Antibody mutations against an NlpC family hydrolase

The target is a cell wall-associated NlpC family hydrolase from Gammaproteobacteria, possibly one domain of a larger protein. Its site spans a helical face, neighboring strands and loops. Every structure and outcome here comes from computation, with no binding measurements behind it.

Target sequence: MTLCASVQLFRSAATFVAAIALLSGCATAPPPARLPPLGDVAPPPGSLETPMPTPQSGATASIGSEIVLRAISLLGAPYRFGASGPKAFDCSGLVQFVHEELGIFVPRTAAEQYKAAAPVRLEDIEPGDLLFFRISGKRISHVAIYAGSGRFVHAPQTGRPIELRLLDDDYYKPRLAGAGRLF

Starting antibody Fv: VH: QVQLQESGPGLVKPSETLSLTCTVSGGSIDSLDIAWGWIRQPPGKGLEWIGSIFDEEIALYNPSLKSRVTISVDTSKNQFSLKMNSMTAADTAVYYCARIKVLSGGGESGGSSYPIDYWGQGTLVTVSS VL: QSALTQPPSVSGAPGQRVAISCTGSSAKSEYFNNLHWYQQLPRTAPKLLIYGASKRPSGVPDRFSGSQSGTSASLVITGLQPEDEADYFCQSYDRGLLAFVFGTGTKVTVL

Predicted starting complex, target first:
């Protein structure tokens, strides 16, 4: 049968699973539209009491800091459901894009990223760690990148571009389910 | 209203370490849409970016300098600092500290842009025996 | 190494128009952020003149204007005045290199 040859072009038994997983991005539960744009907020740090005491020895390059810098460089890029770059992103697509720029391959969906990530206690989060949210149900439906100083970068929803937000936020704080690290 | 002032030695011997401090007044150093940078200018030449710090743990360095440069922040003193090891005569320059604004959605291509909206007055550092 | 090339100098008489080009050599124009321009008067620190390709900070006269198409940008000074004699630098961010990039600089001479 000639149909078996087309399966061979995808090279893996996970081809059908990957297609379904790729379509199940993070756009299932949009956050509220009332959040301010970047630049209007001058928040104090420490809403989660970040557990990382920083010595005055200076900042050094790290995988986590490069993830954040690549994510920050995308502030203002448009949200699109199912997109993973280079011009538009959904929440887990942003995570995938910036990790893959560093040669770190991660799953396509927020729920899969949550399962794959090494768990991190919220008091131990570091820049580049992932924050996982349950927006409107019991399952993980949203993911963000912790950017230090009580903030995160994410692709929120259709009509809102990639933005920087406070973790101490009336909408996101109660929906935070956990943190993890993929690098 | 924000003002930046460099302080540190004006003369450094070859192979020694340069240490400069920038004191920020009229604004908080821990604003999250702001980064802080160091730029230098050899006499009669152009501007060279040294590095920028976005957070105590998040810094970005010029690839040609990164092996010998460290930038740090002291939020309790509203200061940030530059340390540069192994100085040579080629490092003789005016050193500027700078405030960098993080603008989202910049331009038609999307993504961030990083204008430098405040500069210090500069401090001449001479590397000489 | 700078990826932004400017002419070393331009000149004009008072009242004339001068233009300064800034051209990037990077092929990744879709990630090339809008250029910013700085004026450096003699023996002073640089000062932000134009940001986001074409926007003027408060206090910058409207005779200064900027434009950008892809990785190519222009700063225009109309009605050139003696106090405009300075060095002018463009600046952008290269996302591929994770690096801030300054142009090579242009000296404007007022004849």
């Amino acid at each position: 049968m000639t149909l078996c040859a087309s399966v061979q072009l995808f090279r893996s038994a996970a081809t059908f699973v990957a297609a379904i997983a790729l379509l199940s991005g993070c756009a299932t539960a949009p956050p509220p539209a009332r959040l301010p744009p970047l630049g209007d907020v001058a928040p104090p740090p420490g809403s989660l009491e970040t557990p990382m005491p920083t010595p005055q020895s200076g900042a050094t390059a790290s995988i986590g800091s490069e993830i954040v810098l690549r994510a920050i460089s995308l502030l203002g890029a448009p949200y699109r459901f199912g997109a993973s770059g280079p011009k538009a992103f959904d929440c887990s697509g942003l995570v995938q894009f910036v990790h893959e720029e560093l040669g770190i391959f991660v799953p396509r969906t927020a729920a899969e990223q949550y399962k794959a990530a090494a768990p991190v206690r919220l008091e131990d989060i570091e820049p580049g760690d992932l924050l996982f949210f349950r927006i409107s149900g019991k399952r993980i439906s949203h993911v963000a990148i912790y950017a230090g100083s009580g903030r995160f970068v994410h692709a929120p929803q259709t009509g809102r571009p990639i933005e920087l937000r406070l973790l101490d936020d009336d909408y996101y704080k109660p929906r935070l389910a956990g943190a993890g690290r993929l690098f | 209203q924000v003002q930046l002032q460099e302080s540190g030695p004006g003369l450094v011997k070859p192979s020694e370490t340069l240490s400069l401090t920038c004191t920020v007044s009229g604004g908080s150093i821990d604003s999250l849409d702001i980064a802080w940078g160091w730029i230098r200018q050899p006499p009669g030449k152009g501007l060279e970016w040294i590095g920028s710090i976005f957070d105590e743990e998040i810094a970005l360095y010029n690839p040609s300098l990164k092996s010998r440069v460290t930038i740090s922040v002291d939020t309790s003193k509203n200061q940030f600092s530059l340390k540069m090891n192994s100085m040579t005569a080629a490092d003789t320059a005016v050193y500027y500290c700078a405030r960098i604004k993080v603008l989202s959605g910049g331009g038609e291509s999307g993504g961030s842009s990083y204008p430098i909206d405040y500069w210090g007055q500069g401090t001449l550092v001479t590397v000489s025996s | 190494q700078s990826a932004l090339t400017q002419p070393p100098s331009v000149s004009g008489a008072p009242g004339q128009r001068v233009a300064i080009s800034c051209t990037g050599s990077s092929a990744k124009s879709e990630y090339f952020n809008n250029l910013h321009w700085y004026q450096q008067l003699p023996r002073t620190a640089p000062k932000l003149l134009i940001y986001g390709a074409s926007k003027r900070p408060s206090g910058v006269p409207d005779r200064f204007s900027g434009s950008q198409s892809g990785t190519s940008a222009s700063l225009v000074i109309t009605g050139l005045q003696p106090e405009d004699e300075a060095d002018y630098f463009c600046q952008s961010y290269d996302r591929g290199l994770l690096a801030f990039v300054f142009g090579t600089g242009t000296k404007v001479t007022v004849l």

H: and L: mark heavy- and light-chain residues, numbered sequentially along each chain; unprefixed residues belong to the target. The site includes helical L69, R70, I72 and S73, loop residue L75, and strand residues R151 and L164. Each candidate is built on and compared with the template, the best design so far.

Candidate 1. L:Y93→L and L:R95→L, both in CDR-L3, give a large predicted loss. L:Y93 only grazes S73, but L:R95 forms a salt bridge with E101 and hydrogen bonds to S73 and the R70 backbone. Leucine's side chain can supply none of these, a plausible cause, although the mutant cannot be placed reliably.

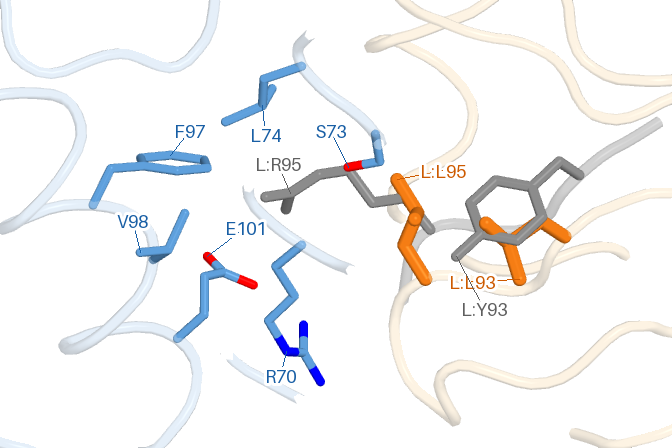
L:R95→L and L:Y93→L near R70, S73 and E101, with old side chains gray, new ones orange and target residues blue. Here and below, any dashes link polar atoms that lie close in one sampled model; the text goes by what most predictions agree on, which may be fewer bonds.

Candidate 2. With L:Y31→I in CDR-L1 and L:R95→Y, the design ranks far lower. L:Y31 rests against P86 and hydrogen-bonds to its backbone. Isoleucine lacks the hydroxyl, and tyrosine at L:95 lacks the charge that pairs with E101. No dependable complex emerges, and either mutation could be responsible.

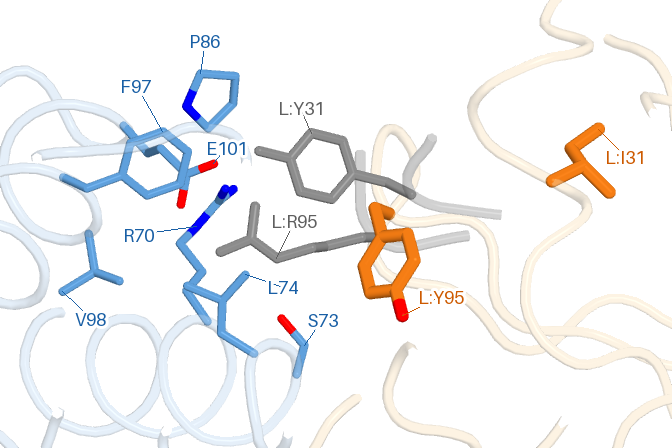
L:R95→Y and L:Y31→I laid onto the earlier pose, near R70, P86 and E101.

Candidate 3. H:Y61→G in CDR-H2 and H:G111→E in CDR-H3 underperform in silico. Glycine gives up the hydrogen bond to the A59 backbone, while the new glutamate merely brushes L75. The antibody repositions, gaining contacts with L166 and A77 but losing the framework's hold on G58 and A59 and a backbone bond to L75.

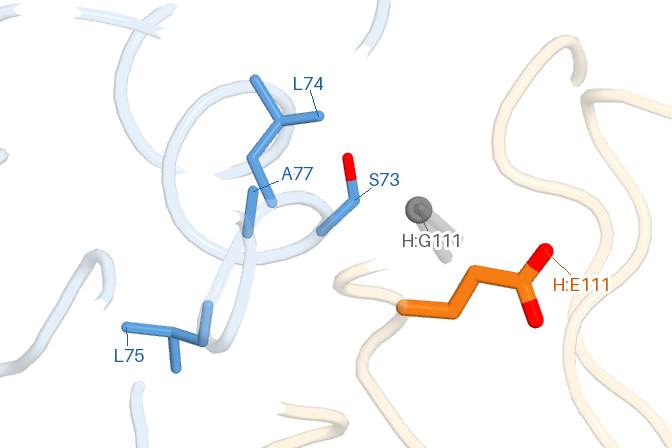
H:G111→E beside S73, L74, L75 and A77.

Candidate 4. The calculation strongly disfavors H:G111→L with L:Y93→E. Both original residues touch the target only lightly, and the mutant has no trustworthy pose. H:G111 lies along the stretch from S73 to A77, where a side chain may crowd the loop or restrict its shape, but the buried or exposed fate of the new glutamate is also unknown.

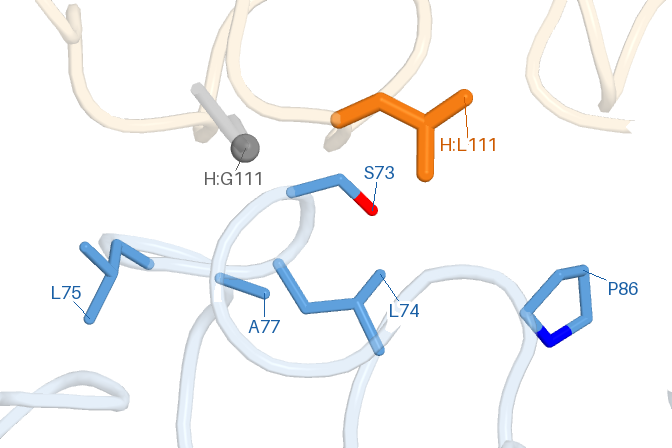
H:G111→L near S73, L75, A77 and P86.

Candidate 5. H:L32→I in CDR-H1 and H:D55→N in CDR-H2 produce a predicted gain. In an adjusted pose, H:I32 extends the leucine's contact with R151 to L164, R165 and L166. H:D55 bonds to S149; H:N55 reaches S149 through its backbone and adds hydrogen bonds to R151 and the A147 backbone. An amide can donate as well as accept, which may suit these exposed backbone groups. Both mutations enter the template.

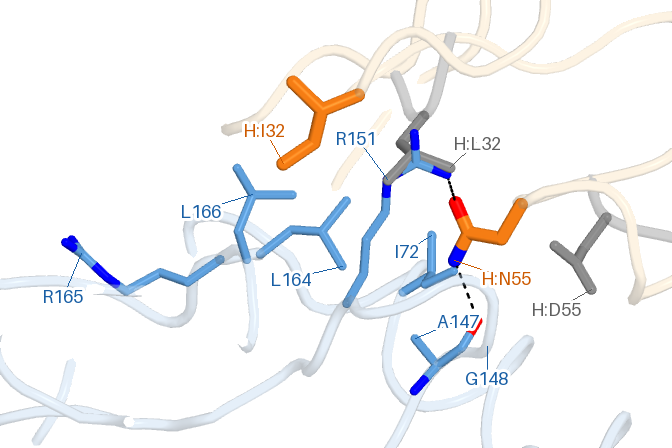
H:D55→N and H:L32→I among A147, R151, L164 and L166.

Candidate 6. H:D33→Y in CDR-H1 and H:S104→T in CDR-H3 rank higher. The aspartate has no consistent partner, whereas tyrosine lies against L75 and L164 and hydrogen-bonds to the L164 backbone. Threonine keeps the L75 contact and adds G76. Better coverage of the exposed leucines probably helps, and both mutations are carried forward.

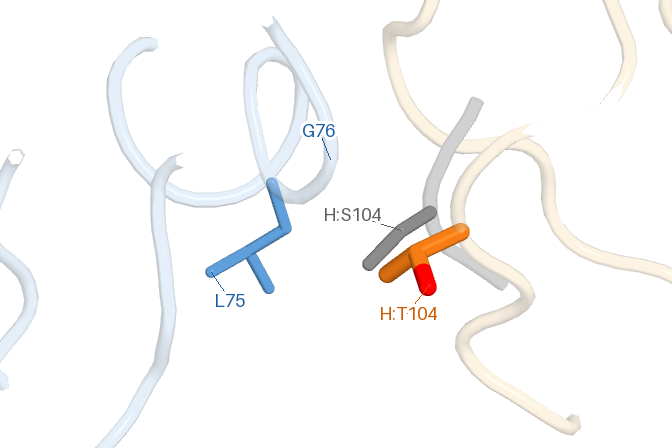
H:S104→T beside L75 and G76, with the old binder laid onto the new pose.

Candidate 7. A large predicted loss follows H:N55→Y, H:I58→Q and H:S112→R. Tyrosine replaces the compact amide bonded to A147, glutamine brings polarity to a mostly hydrophobic contact with V68, L69 and P127, and arginine replaces a small CDR-H3 residue bonded closely to the I72–L75 backbone. Each could disrupt the fit, and no reliable model is available to separate them.

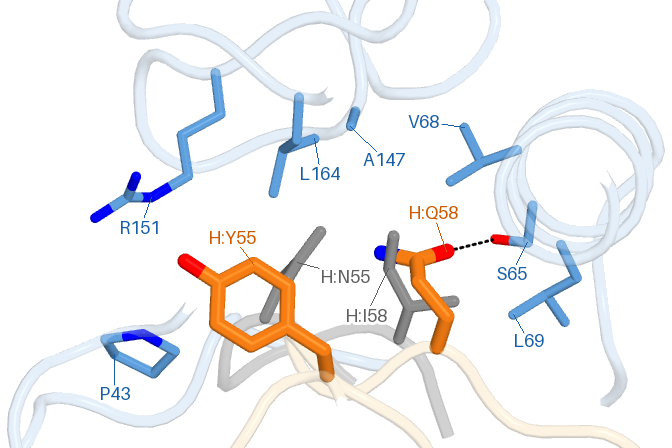
H:I58→Q and H:N55→Y near V68, L69, A147 and R151.

Candidate 8. H:Y33→I with L:R95→F underperforms by a wide margin. Isoleucine loses the tyrosine's contacts with L75 and L164. Phenylalanine leans against R70 but makes none of the arginine's polar bonds. The antibody moves, and H:Y114 leaves I72. Weakening separate parts of the interface together likely explains the size of the drop.

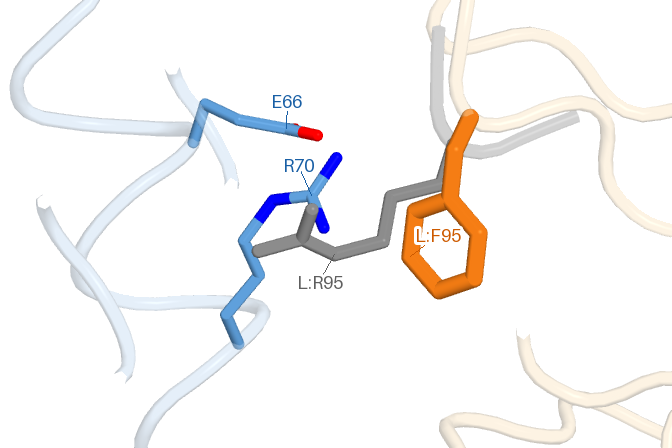
L:R95→F near E66 and R70, with the old binder laid onto the new pose.

Candidate 9. L:Y93→Q and L:R95→Y rank lower. Glutamine loses the faint S73 contact. L:Y95 sits against S73 and hydrogen-bonds to E101, but the salt bridge and the bond to the R70 backbone disappear, and CDR-H2 contacts around S149 rearrange. A neutral hydrogen bond seems an incomplete substitute for the charge pair, though L:R95 is not changed alone.

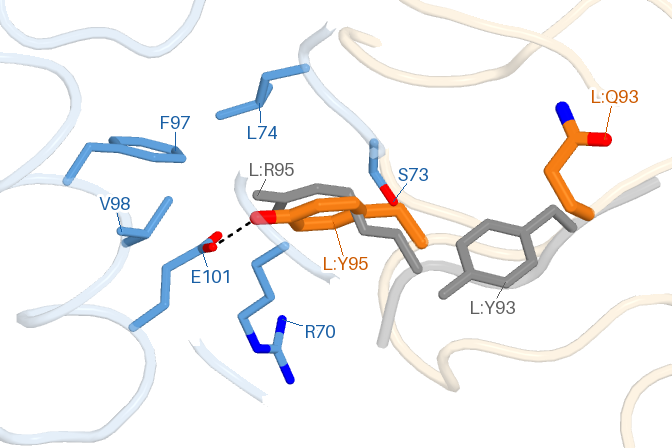
L:R95→Y and L:Y93→Q near R70, S73 and E101.

Candidate 10. The calculation disfavors H:Y33→H, H:E56→R and H:Y114→W. Histidine barely reaches L164 and loses L75. In CDR-H2, H:E56 bonds to S149 and pairs with R151, whereas arginine puts like charges together. In CDR-H3, tryptophan keeps the I72 contact but drops the hydrogen bond to the S73 backbone. The pose also changes, so the cost may be shared.

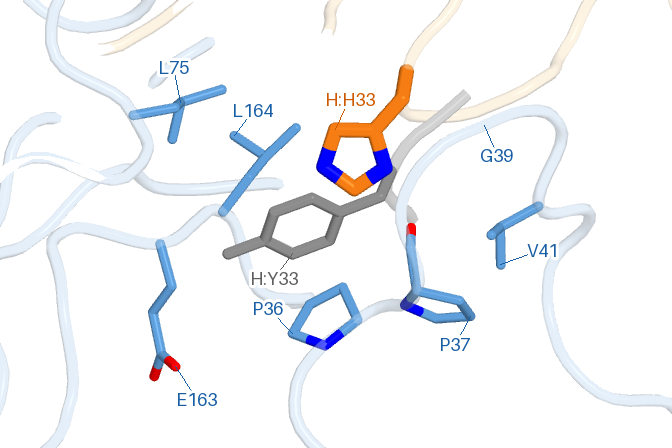
H:Y33→H near G39, V41, L75 and L164.

Candidate 11. H:S28→L in CDR-H1 and H:E56→M leave the ranking essentially unchanged. H:28 stays out of contact. Methionine gives up the glutamate's bonds to S149 and R151, while H:D30 forms its own salt bridge with R151, perhaps compensating. The H:E56 charge thus looks dispensable, but neither mutation is kept.

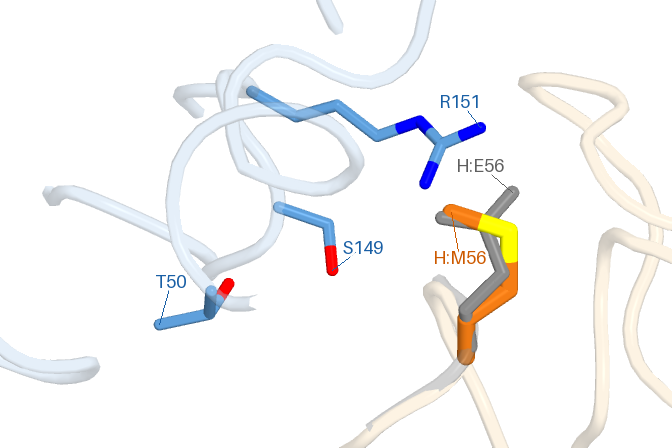
H:E56→M beside S149 and R151.

Candidate 12. H:S31→E and H:A35→F in CDR-H1, together with H:I58→V, outperform the template in silico. H:31 only skims R151 before and after. Phenylalanine reaches L69 and I72, which alanine does not, and valine retains V68, L69 and P127 while releasing S65. H:F54 trades L69 for R151 and L164, and H:N55 loses its R151 contact. Fuller hydrophobic packing along the helix is a likely contributor, though no mutation is isolated. All three join the template.

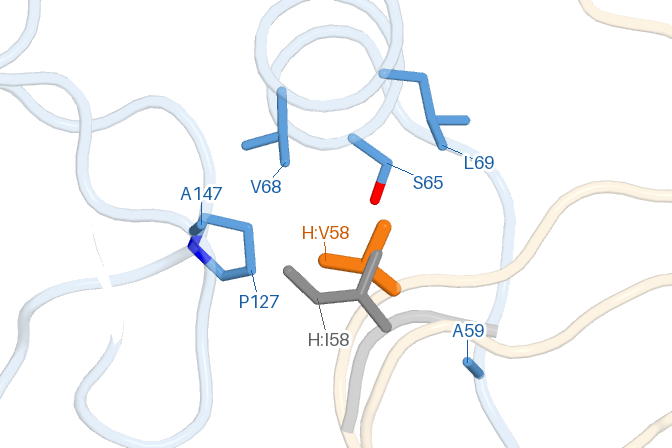
H:I58→V near S65, V68, L69 and P127.

Candidate 13. H:G106→Y in CDR-H3 and L:G96→L in CDR-L3 rank level with the template. H:106 finds no lasting partner as either residue. L:96 bonds to R70 through its backbone, which leucine preserves. The added side chains apparently contribute little, and the template stands.

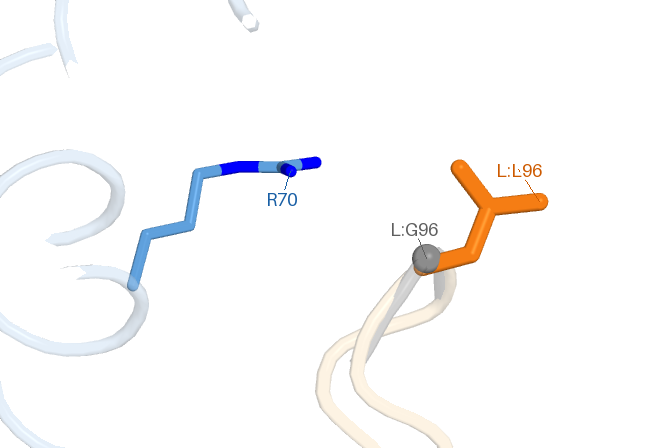
L:G96→L beside R70.

Candidate 14. For H:F35→W with H:N55→R, the predicted loss is large. Tryptophan still meets L69 and I72. Arginine forfeits the asparagine's hydrogen bonds to the A147 and G148 backbone and brings positive charge near R151. The bonds from H:F54 to R151 and from L:G96 to R70 also vanish. The contacts point toward H:R55, but the larger ring may add strain.

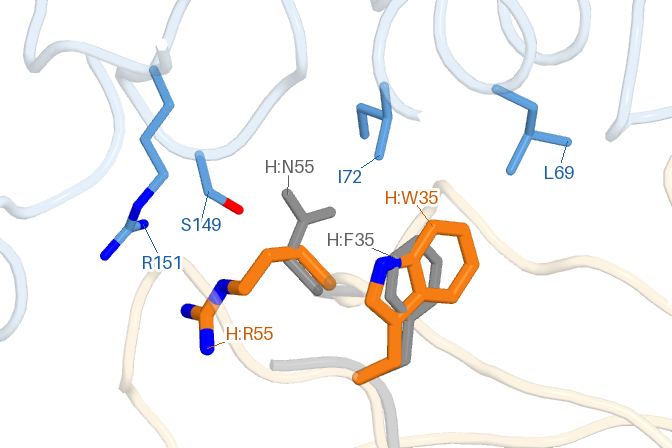
H:N55→R and H:F35→W near L69, I72, S149 and R151, with the old binder laid onto the new pose.

Candidate 15. The calculation shows no real preference for H:E57→D in CDR-H2 with L:G96→T. The shorter acid still contacts P127 and G148 and bonds to the S149 backbone, and threonine keeps the backbone bond to R70. With the interface nearly unchanged, neither mutation is adopted.

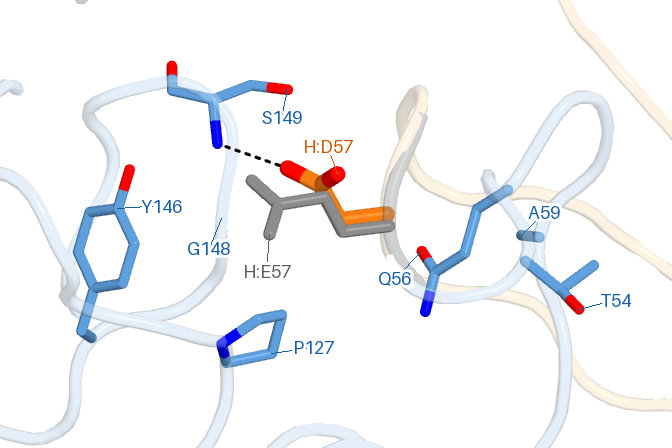
H:E57→D near P127, G148 and S149.

Candidate 12 is the best design overall, ranking far above the start with a confidently predicted interface. It carries H:S31→E, H:L32→I, H:D33→Y, H:A35→F, H:D55→N, H:I58→V and H:S104→T, with the light chain unchanged.

Final sequence: VH: QVQLQESGPGLVKPSETLSLTCTVSGGSIDEIYIFWGWIRQPPGKGLEWIGSIFNEEVALYNPSLKSRVTISVDTSKNQFSLKMNSMTAADTAVYYCARIKVLTGGGESGGSSYPIDYWGQGTLVTVSS VL: QSALTQPPSVSGAPGQRVAISCTGSSAKSEYFNNLHWYQQLPRTAPKLLIYGASKRPSGVPDRFSGSQSGTSASLVITGLQPEDEADYFCQSYDRGLLAFVFGTGTKVTVL

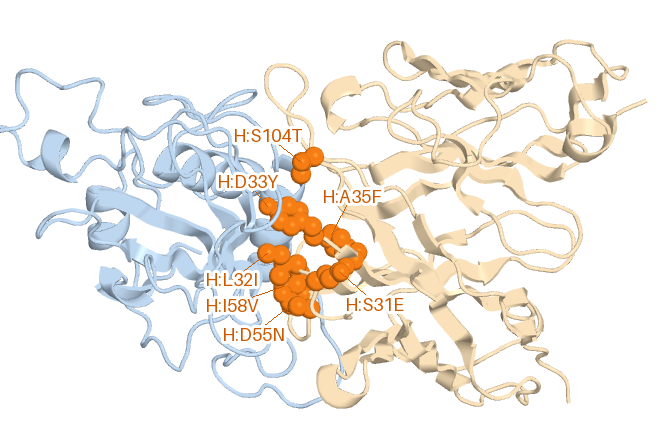
The final complex, with the target pale blue, the binder pale orange and side chains that differ from the start as orange spheres.

The predictions favor hydrophobic coverage of the helix and nearby leucines: H:F35 on L69 and I72, a branched aliphatic residue at H:58 on V68, L69 and P127, and H:I32, H:Y33, H:F54 and H:T104 around L164 and L75. Around that surface, they favor a compact amide at H:55 for the A147–G148 backbone, a small residue at H:112, tyrosine at H:61 for the A59 backbone, and arginine at L:95 for S73 and E101.

Because mutations come in groups, the cautions are inferences. The calculations argue against positive charge near R151, bulk at H:55 or H:111, smaller rings or aliphatic residues at H:33, and uncharged replacements for L:R95. H:28, H:106 and L:96 tolerate the substitutions tried, as do H:56 with methionine and H:57 with aspartate, without a predicted gain.